The target is a sigma-70 family RNA polymerase sigma factor from the Terrabacteria group, or possibly one domain of it. Sigma factors direct bacterial RNA polymerase to promoters.

Target sequence: MGVRLPAFQTLVDAHWRDVARLAHALAGPVDGDDVAQQAWTQALAAYPSLRSSTNLRGWLLTITHRCAMDVHRGRARRAVPHDDPAALTSGPAAPAADATLPDGPLWSSVAALPPRQREAVVLKYVADLDHPTIAAALGTSPAMSRRLVSDALATLRKDLP

The site lay on the target's helices and comprised F8, Q9, V12, W16, A20, H24, D33, D34, A36, Q37, Q38, W40, T41, L44 and A45. The binder was a 77-residue minibinder.

Starting design: SLVDQILDAIERADDPSSPPRQYRIRDADGNVIARINIVGDVAIIFKSPGRGEYRVFQRTDREAIREFLERLLREYQ

Folding the sequences together gives this model.
């Protein structure tokens, strides 16, 4: 099925906050920018061959999740960029990033969840994905995705006052 | 100039023997202030940490990329 896709810049403009937010939620503030960068690289490479435009946001966020899991497995580090440009002359620090990231006591509890529960609850509530999309990203069923989120929420209720 | 070095690197990225397809731009303290990805004939350039401005360029559009990099780098002067 061939489709007419929007210009890639349009996709970037629409979804950069979502990608950045998910990347940082899954990989943390140190690795999150690298995950986002890799996710956009993979998305750009795959975009000309994409057969459906009905859920571009879900598609991007699924790629972002995969990139984040590759960092945890150490595979993304084999692609650590060569730093060719000379250091920029020092100047004032840029203001903090625009994307809102989870933090505080709830984030600490989320970070402590078993890995698949943490992934599922982040995909559900940070990325706002439906269970079929979460299931595809995790390589499981929508029923299991619902269970993982349910188990994560039960644990979070126990850990919060 | 740093901008000219970046432009030259972007222009030459499709050579199999050339430098990697991902670059980080650092301030004098070593903090990453921007990242560049090159995919085929296209470059994506974005600010760090997560400052949101992502721009997609044809790799050969040297003047458009220069204008963007010069604006980006002025934030650090």
């Amino acid at each position: 099925m061939g489709v007419r896709l929007p210009a890639f810049q349009t996709l970037v403009d629409a979804h950069w906050r979502d990608v950045a937010r998910l990347a940082h939620a899954l990989a943390g503030p140190v690795d999150g920018d690298d995950v986002a960068q890799q996710a956009w690289t993979q998305a750009l490479a795959a975009y000309p061959s994409l057969r459906s435009s009905t859920n571009l946001r879900g598609w991007l966020l699924t790629i972002t999740h995969r990139c984040a899991m590759d960092v945890h497995r150490g595979r993304a580090r084999r692609a650590v960029p060569h730093d060719d440009p000379a250091a920029l002359t020092s100047g004032p620090a840029a203001p903090a990033a625009d994307a809102t990231l989870p933090d505080g006591p709830l984030w600490s509890s989320v970070a402590a969840l078993p890995p698949r529960q943490r992934e599922a609850v982040v995909l559900k509530y940070v990325a706002d994905l439906d269970h079929p999309t979460i299931a595809a990203a995790l390589g499981t069923s929508p029923a299991m995705s619902r269970r993982l989120v349910s188990d994560a929420l039960a644990t979070l209720r126990k850990d919060l006052p | 100039s740093l901008v000219d070095q970046i432009l030259d690197a972007i222009e030459r990225a499709d050579d199999p023997s050339s430098p990697p397809r991902q670059y980080r731009i650092r301030d004098a303290d070593g903090n990453v202030i921007a990242r560049i990805n090159i995919v085929g004939d296209v470059a994506i350039i974005f600010k760090s940490p997560g400052r949101g401005e992502y721009r997609v360029f044809q790799r050969t559009d040297r003047e458009a990329i220069r204008e963007f990099l010069e604006r980006l780098l002025r934030e650090y002067q």

Every structure and outcome here is a computed prediction, with no affinity measurement behind it. The starting design could not be placed reliably on the target, so its residues had no assignable contacts.

## Variant 1: strands and loops

Q22F+A28E+I44G+Y54L changed two strand residues and two loop residues of the binder. The variant ranked about level with the start and was set aside.

It did yield specific contacts. F22 lay against target H82, while E28 made a backbone-to-backbone hydrogen bond with L88 and leaned on T89. L54 hydrogen-bonded through its backbone to Q9 and packed against V12 and W40, and G44 had no lasting partner. These contacts do not explain the lack of gain.

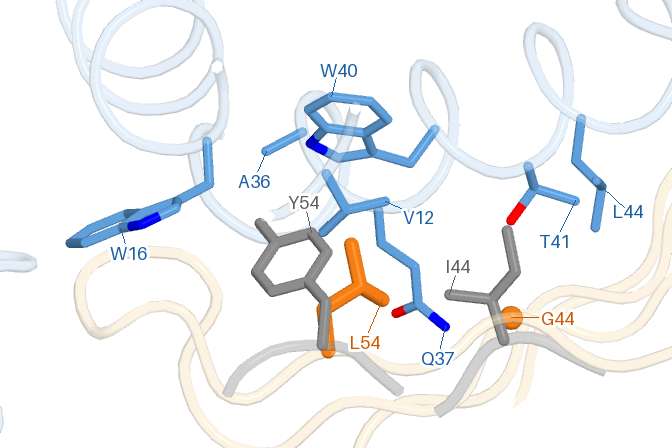
Y54L and I44G with target V12, W16, Q37 and W40, showing old side chains in gray, new ones in orange and target residues in blue. Here and below, any dashes link polar atoms that lie close in one sampled model; some don't hold up in repeat predictions, and the text doesn't count them.

## Variant 2: four hydrophobic side chains

L2W+Y23I+Y54L+Q77I altered the binder's first helix, first strand, a loop and the C-terminus. It scored below the start and had no reliable placement, so L54 alone evidently did not guarantee the contacts seen in variant 1.

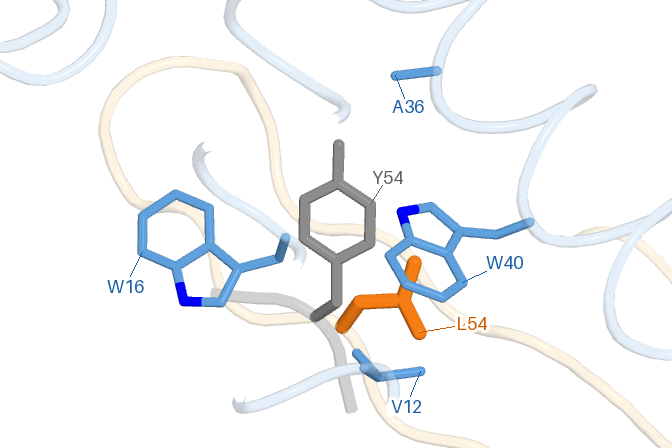
Y54L with target V12, W16, A36 and W40.

## Variant 3: charges and the second strand

D27N+R35E+I36T neutralized a loop charge, then reversed a charge and added a hydroxyl in the second strand. The combination was predicted to be deleterious. The binder's position stayed uncertain, and none of the three can be blamed individually.

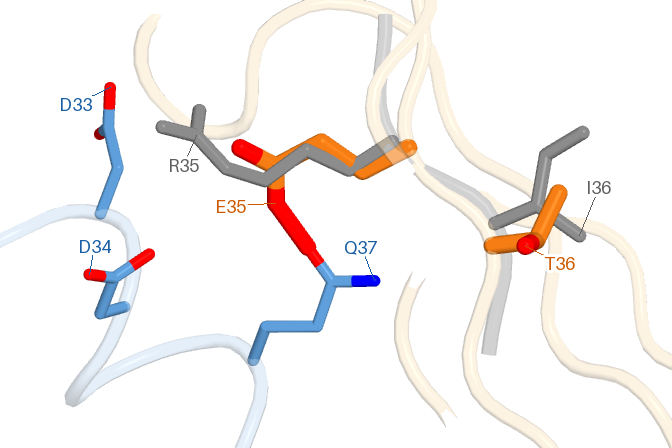
R35E and I36T with target D33, D34 and Q37.

## Variant 4: arginine to lysine

R26K kept a positive charge in the first strand on a slightly shorter side chain. It was predicted to be neutral, and no dependable interface emerged.

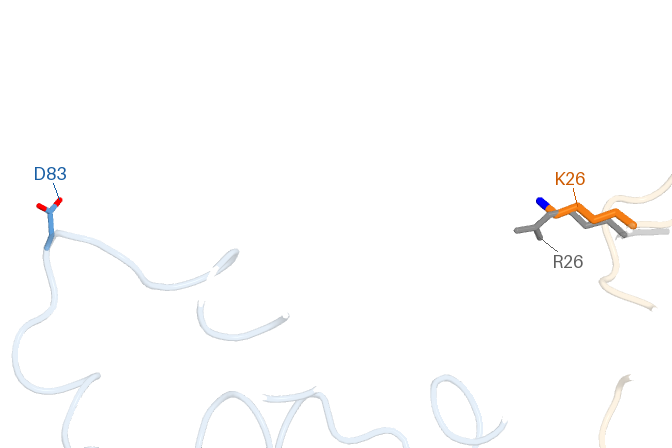
R26K with target D83.

## Variant 5: near the C-terminus

Y76L replaced the binder's penultimate residue, an aromatic, with an aliphatic one. The ranking hardly moved, and the binding mode remained unresolved.

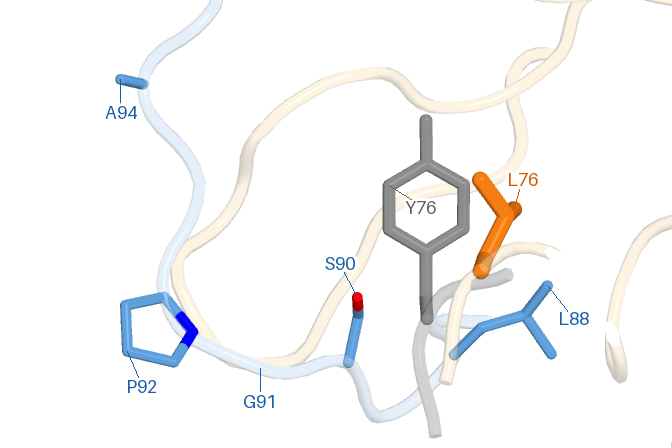
Y76L with target L88, S90, P92 and A94.

## Variant 6: valine in the first strand

Q22V traded a polar amide for a branched side chain that generally suits strands. It scored about the same as the start. Any local benefit to the strand was apparently too little to settle the binder on the target.

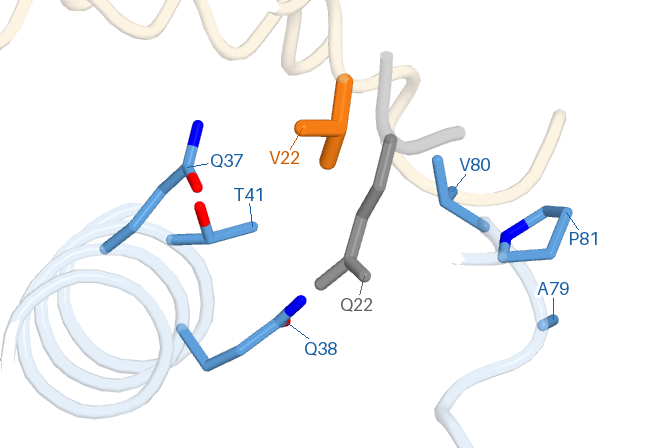
Q22V with target Q37, Q38 and T41.

## Variant 7: around the fourth strand

S48P+Y54L+R55Y put proline and leucine into a loop and removed a positive charge from the fourth strand. It ranked lower, with no trustworthy contacts. All three variants carrying Y54L had failed to beat the start, although none tested it alone.

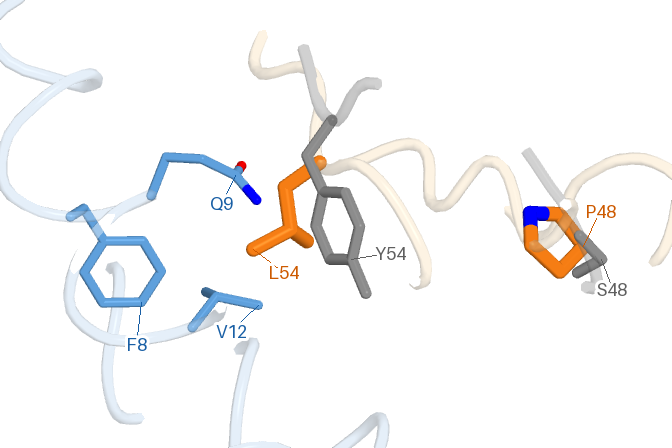
Y54L and S48P with target F8, Q9 and V12, with the old binder laid onto the new pose.

## Variant 8: an aromatic at position 56

V56F enlarged a side chain in the fourth strand and was predicted to be deleterious. The ring may have been too bulky there, but no reliable complex was available to check this.

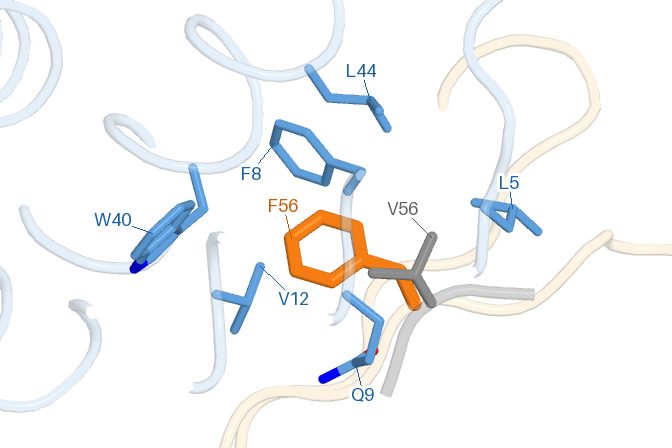
V56F with target F8, Q9, V12, W40 and L44.

## Variant 9: a proline and two arginines

P20Y+R24N+R51I replaced a loop proline and removed positive charges from the first strand and another loop. The variant scored below the start, and its uncertain placement left the cause open.

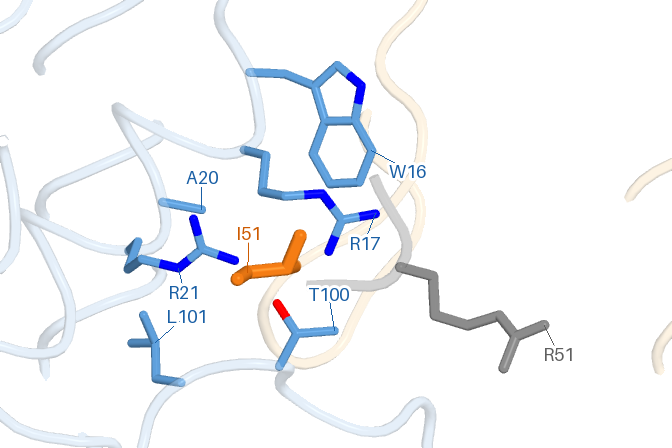
R51I with target W16, R17, A20 and R21, with the old binder laid onto the new pose.

## Variant 10: serine in the first strand

Y23S cut a large aromatic down to a small polar residue. This was predicted to be neutral. Since neither design docked convincingly, it said little about what tyrosine might do in a formed interface.

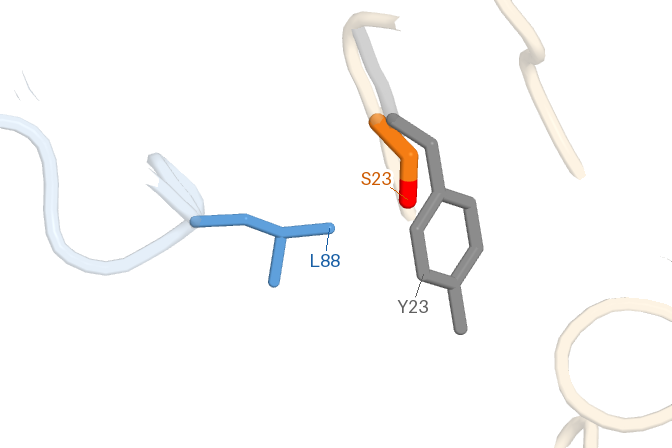
Y23S with target L88, with the old binder laid onto the new pose.

## Variant 11: adjacent prolines and two strands

P19V+P20L+R26Q+V39F removed two consecutive loop prolines, neutralized a first-strand charge and enlarged a second-strand residue. It ranked lower and again lacked a settled position. Losing the prolines could have loosened the loop, though the effects were not separated.

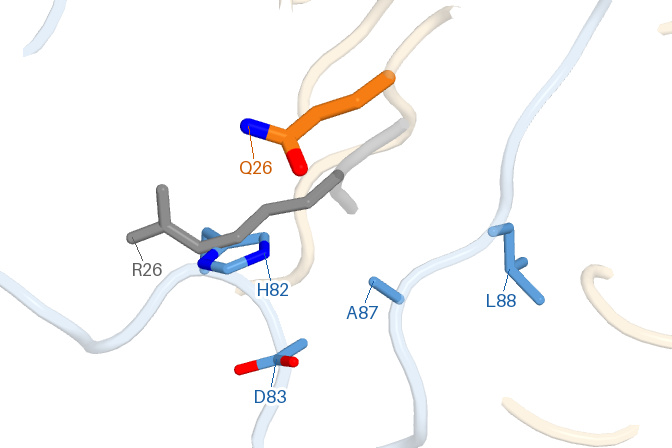
R26Q with target H82, D83, A87 and L88.

## Variant 12: the third strand

I44V+F46Y+S48K shortened one side chain in the third strand, added a hydroxyl to another and put a charge in the following loop. It scored below the start, with no credible contacts to explain why.

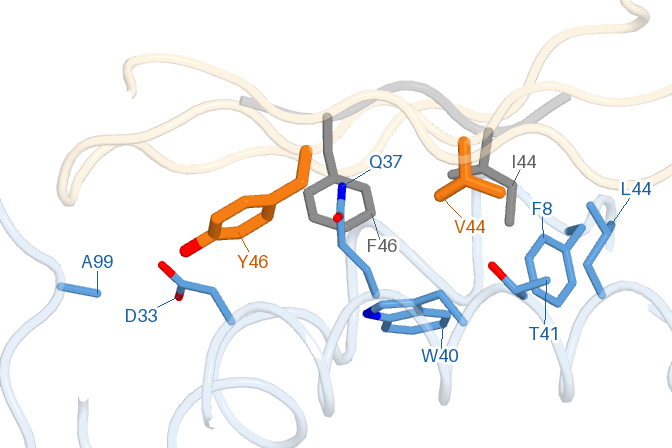
F46Y and I44V with target D33, Q37, W40, T41 and L44.

## Variant 13: isoleucine to leucine

I6L moved the branch point of a side chain in the first helix. The ranking was essentially unchanged and the placement still doubtful.

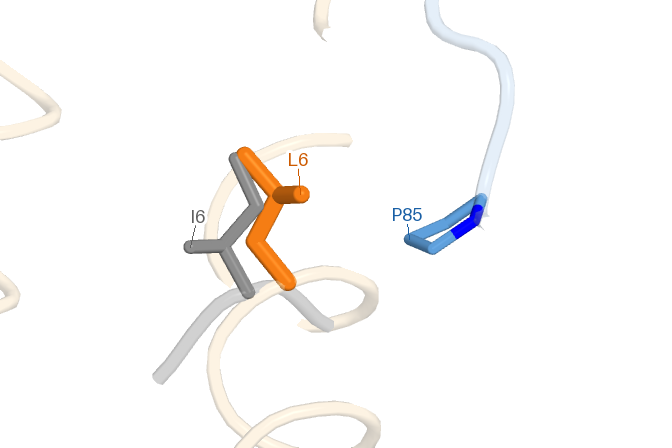
I6L with target P85.

## Variant 14: methionine at position 24

R24M kept a long side chain in the first strand but removed its charge. It was predicted to be deleterious, with no reliable pose. Together with R24N in variant 9, this suggested that a positive charge might matter here.

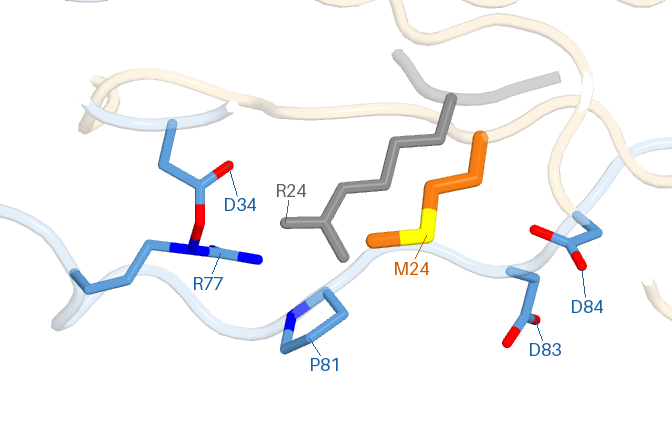
R24M with target D34, R77, P81, D83 and D84.

## Variant 15: methionine at position 9

A9M lengthened a small side chain in the first helix, where the alanine had no assignable partner. The variant scored far above the start and became the best design so far.

The binder now had a defined position, with M9 packed against target P85. Flexible, nonpolar methionine suits a proline ring and reaches much farther than alanine. The gain belonged to this substitution, but so small a contact may not explain it all; M9 might also have improved the binder's own packing.

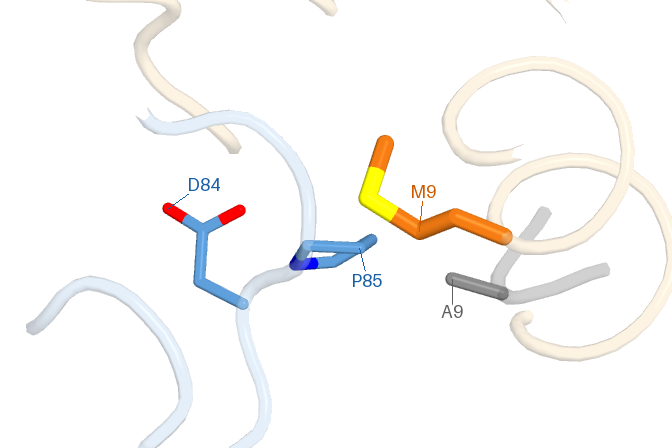
A9M with target D84 and P85.

## Variant 16: three basic residues

S17R+R24K+A28R was made on the A9M design. There, loop residue S17 had no steady partner, R24 formed a salt bridge with target D34, and loop residue A28 rested against T89 and S90. The variant ranked higher, and all three substitutions were carried forward.

K24 preserved the salt bridge, consistent with the earlier hint about charge. Neither R17 nor R28 held a lasting contact, but binder Q22 now packed against target H82, and binder Y23 against D83. A shift in how the first strand met the target may have helped, though no single substitution can take the credit.

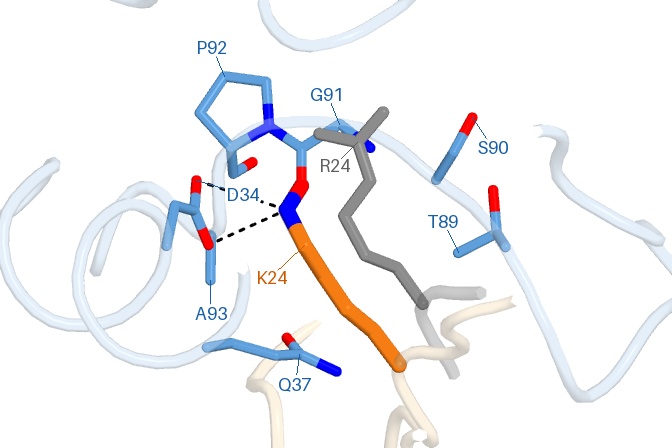
R24K with target D34, Q37, T89 and S90.

## Variant 17: strands, loop and second helix

N37S+F46Y+G50E+F68H was added to the best design so far. Binder N37, in the second strand, had hydrogen-bonded to target Q37, including its backbone, and had both bonded to and packed against T41. Loop residue G50 had grazed W16 and A20, while F46 in the third strand and F68 in the second helix had no persistent partners. The combination was predicted to be beneficial and was kept.

S37 retained the T41 contacts but lost those with Q37. Y46 brushed A36 and Q37, H68 had no steady contact, and E50 sat near the like-charged D33, normally a liability. Meanwhile binder I44 gained packing against W40. The smaller serine may have let the sheet settle against the helix, but this was not isolated, and F46Y had also appeared in the lower-ranking variant 12.

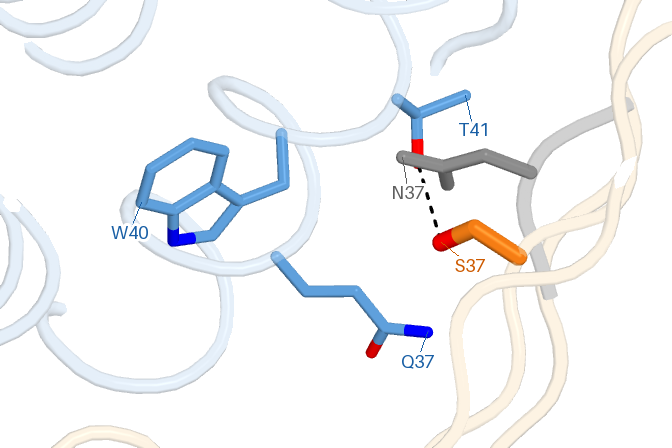
N37S with target Q37, W40 and T41.

## The final design and what the target favors

The best design overall was variant 17, carrying A9M+S17R+R24K+A28R+N37S+F46Y+G50E+F68H. It ranked far above the start and had a confidently predicted interface.

Final design: SLVDQILDMIERADDPRSPPRQYKIRDRDGNVIARISIVGDVAIIYKSPERGEYRVFQRTDREAIREHLERLLREYQ

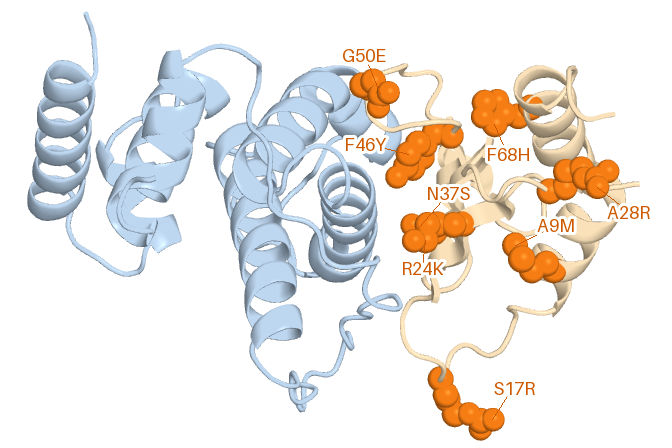
The whole final complex, with the target in pale blue, the binder in pale orange and side chains that differ from the start as orange spheres.

The predictions favor a sheet laid against the target's helices, with positive charge facing the acidic residues. Binder K24 and R35 both formed salt bridges with target D34, and R35 also packed against D33 and Q37. Nearby, the target's polar residues suited hydrogen-bonding partners: Q22 bonded to Q38 and T41, the small S37 to T41, and R35 and the backbones of Y23 and I36 to Q37.

The hydrophobic patch favors aliphatic and aromatic cover. Binder V39 met target L44 and A45, V42 met L44, I44 met W40, and P49 lay against A36 and D33. Y54 spanned V12, W16 and W40, while V56 rested against Q9, and both hydrogen-bonded to Q9 through their backbones. The predictions also favor methionine at binder position 9, the one substitution that gave a large gain alone, although its P85 contact was not part of the final interface.

The predictions argue against losing the positive charge at binder position 24 or putting phenylalanine at 56. Each ranked lower on its own, albeit before the binder had a settled pose. Acidic residues facing D33 and D34 also call for caution: R35E appeared only in a lower-ranking combination, and E50 may have been tolerated rather than helpful.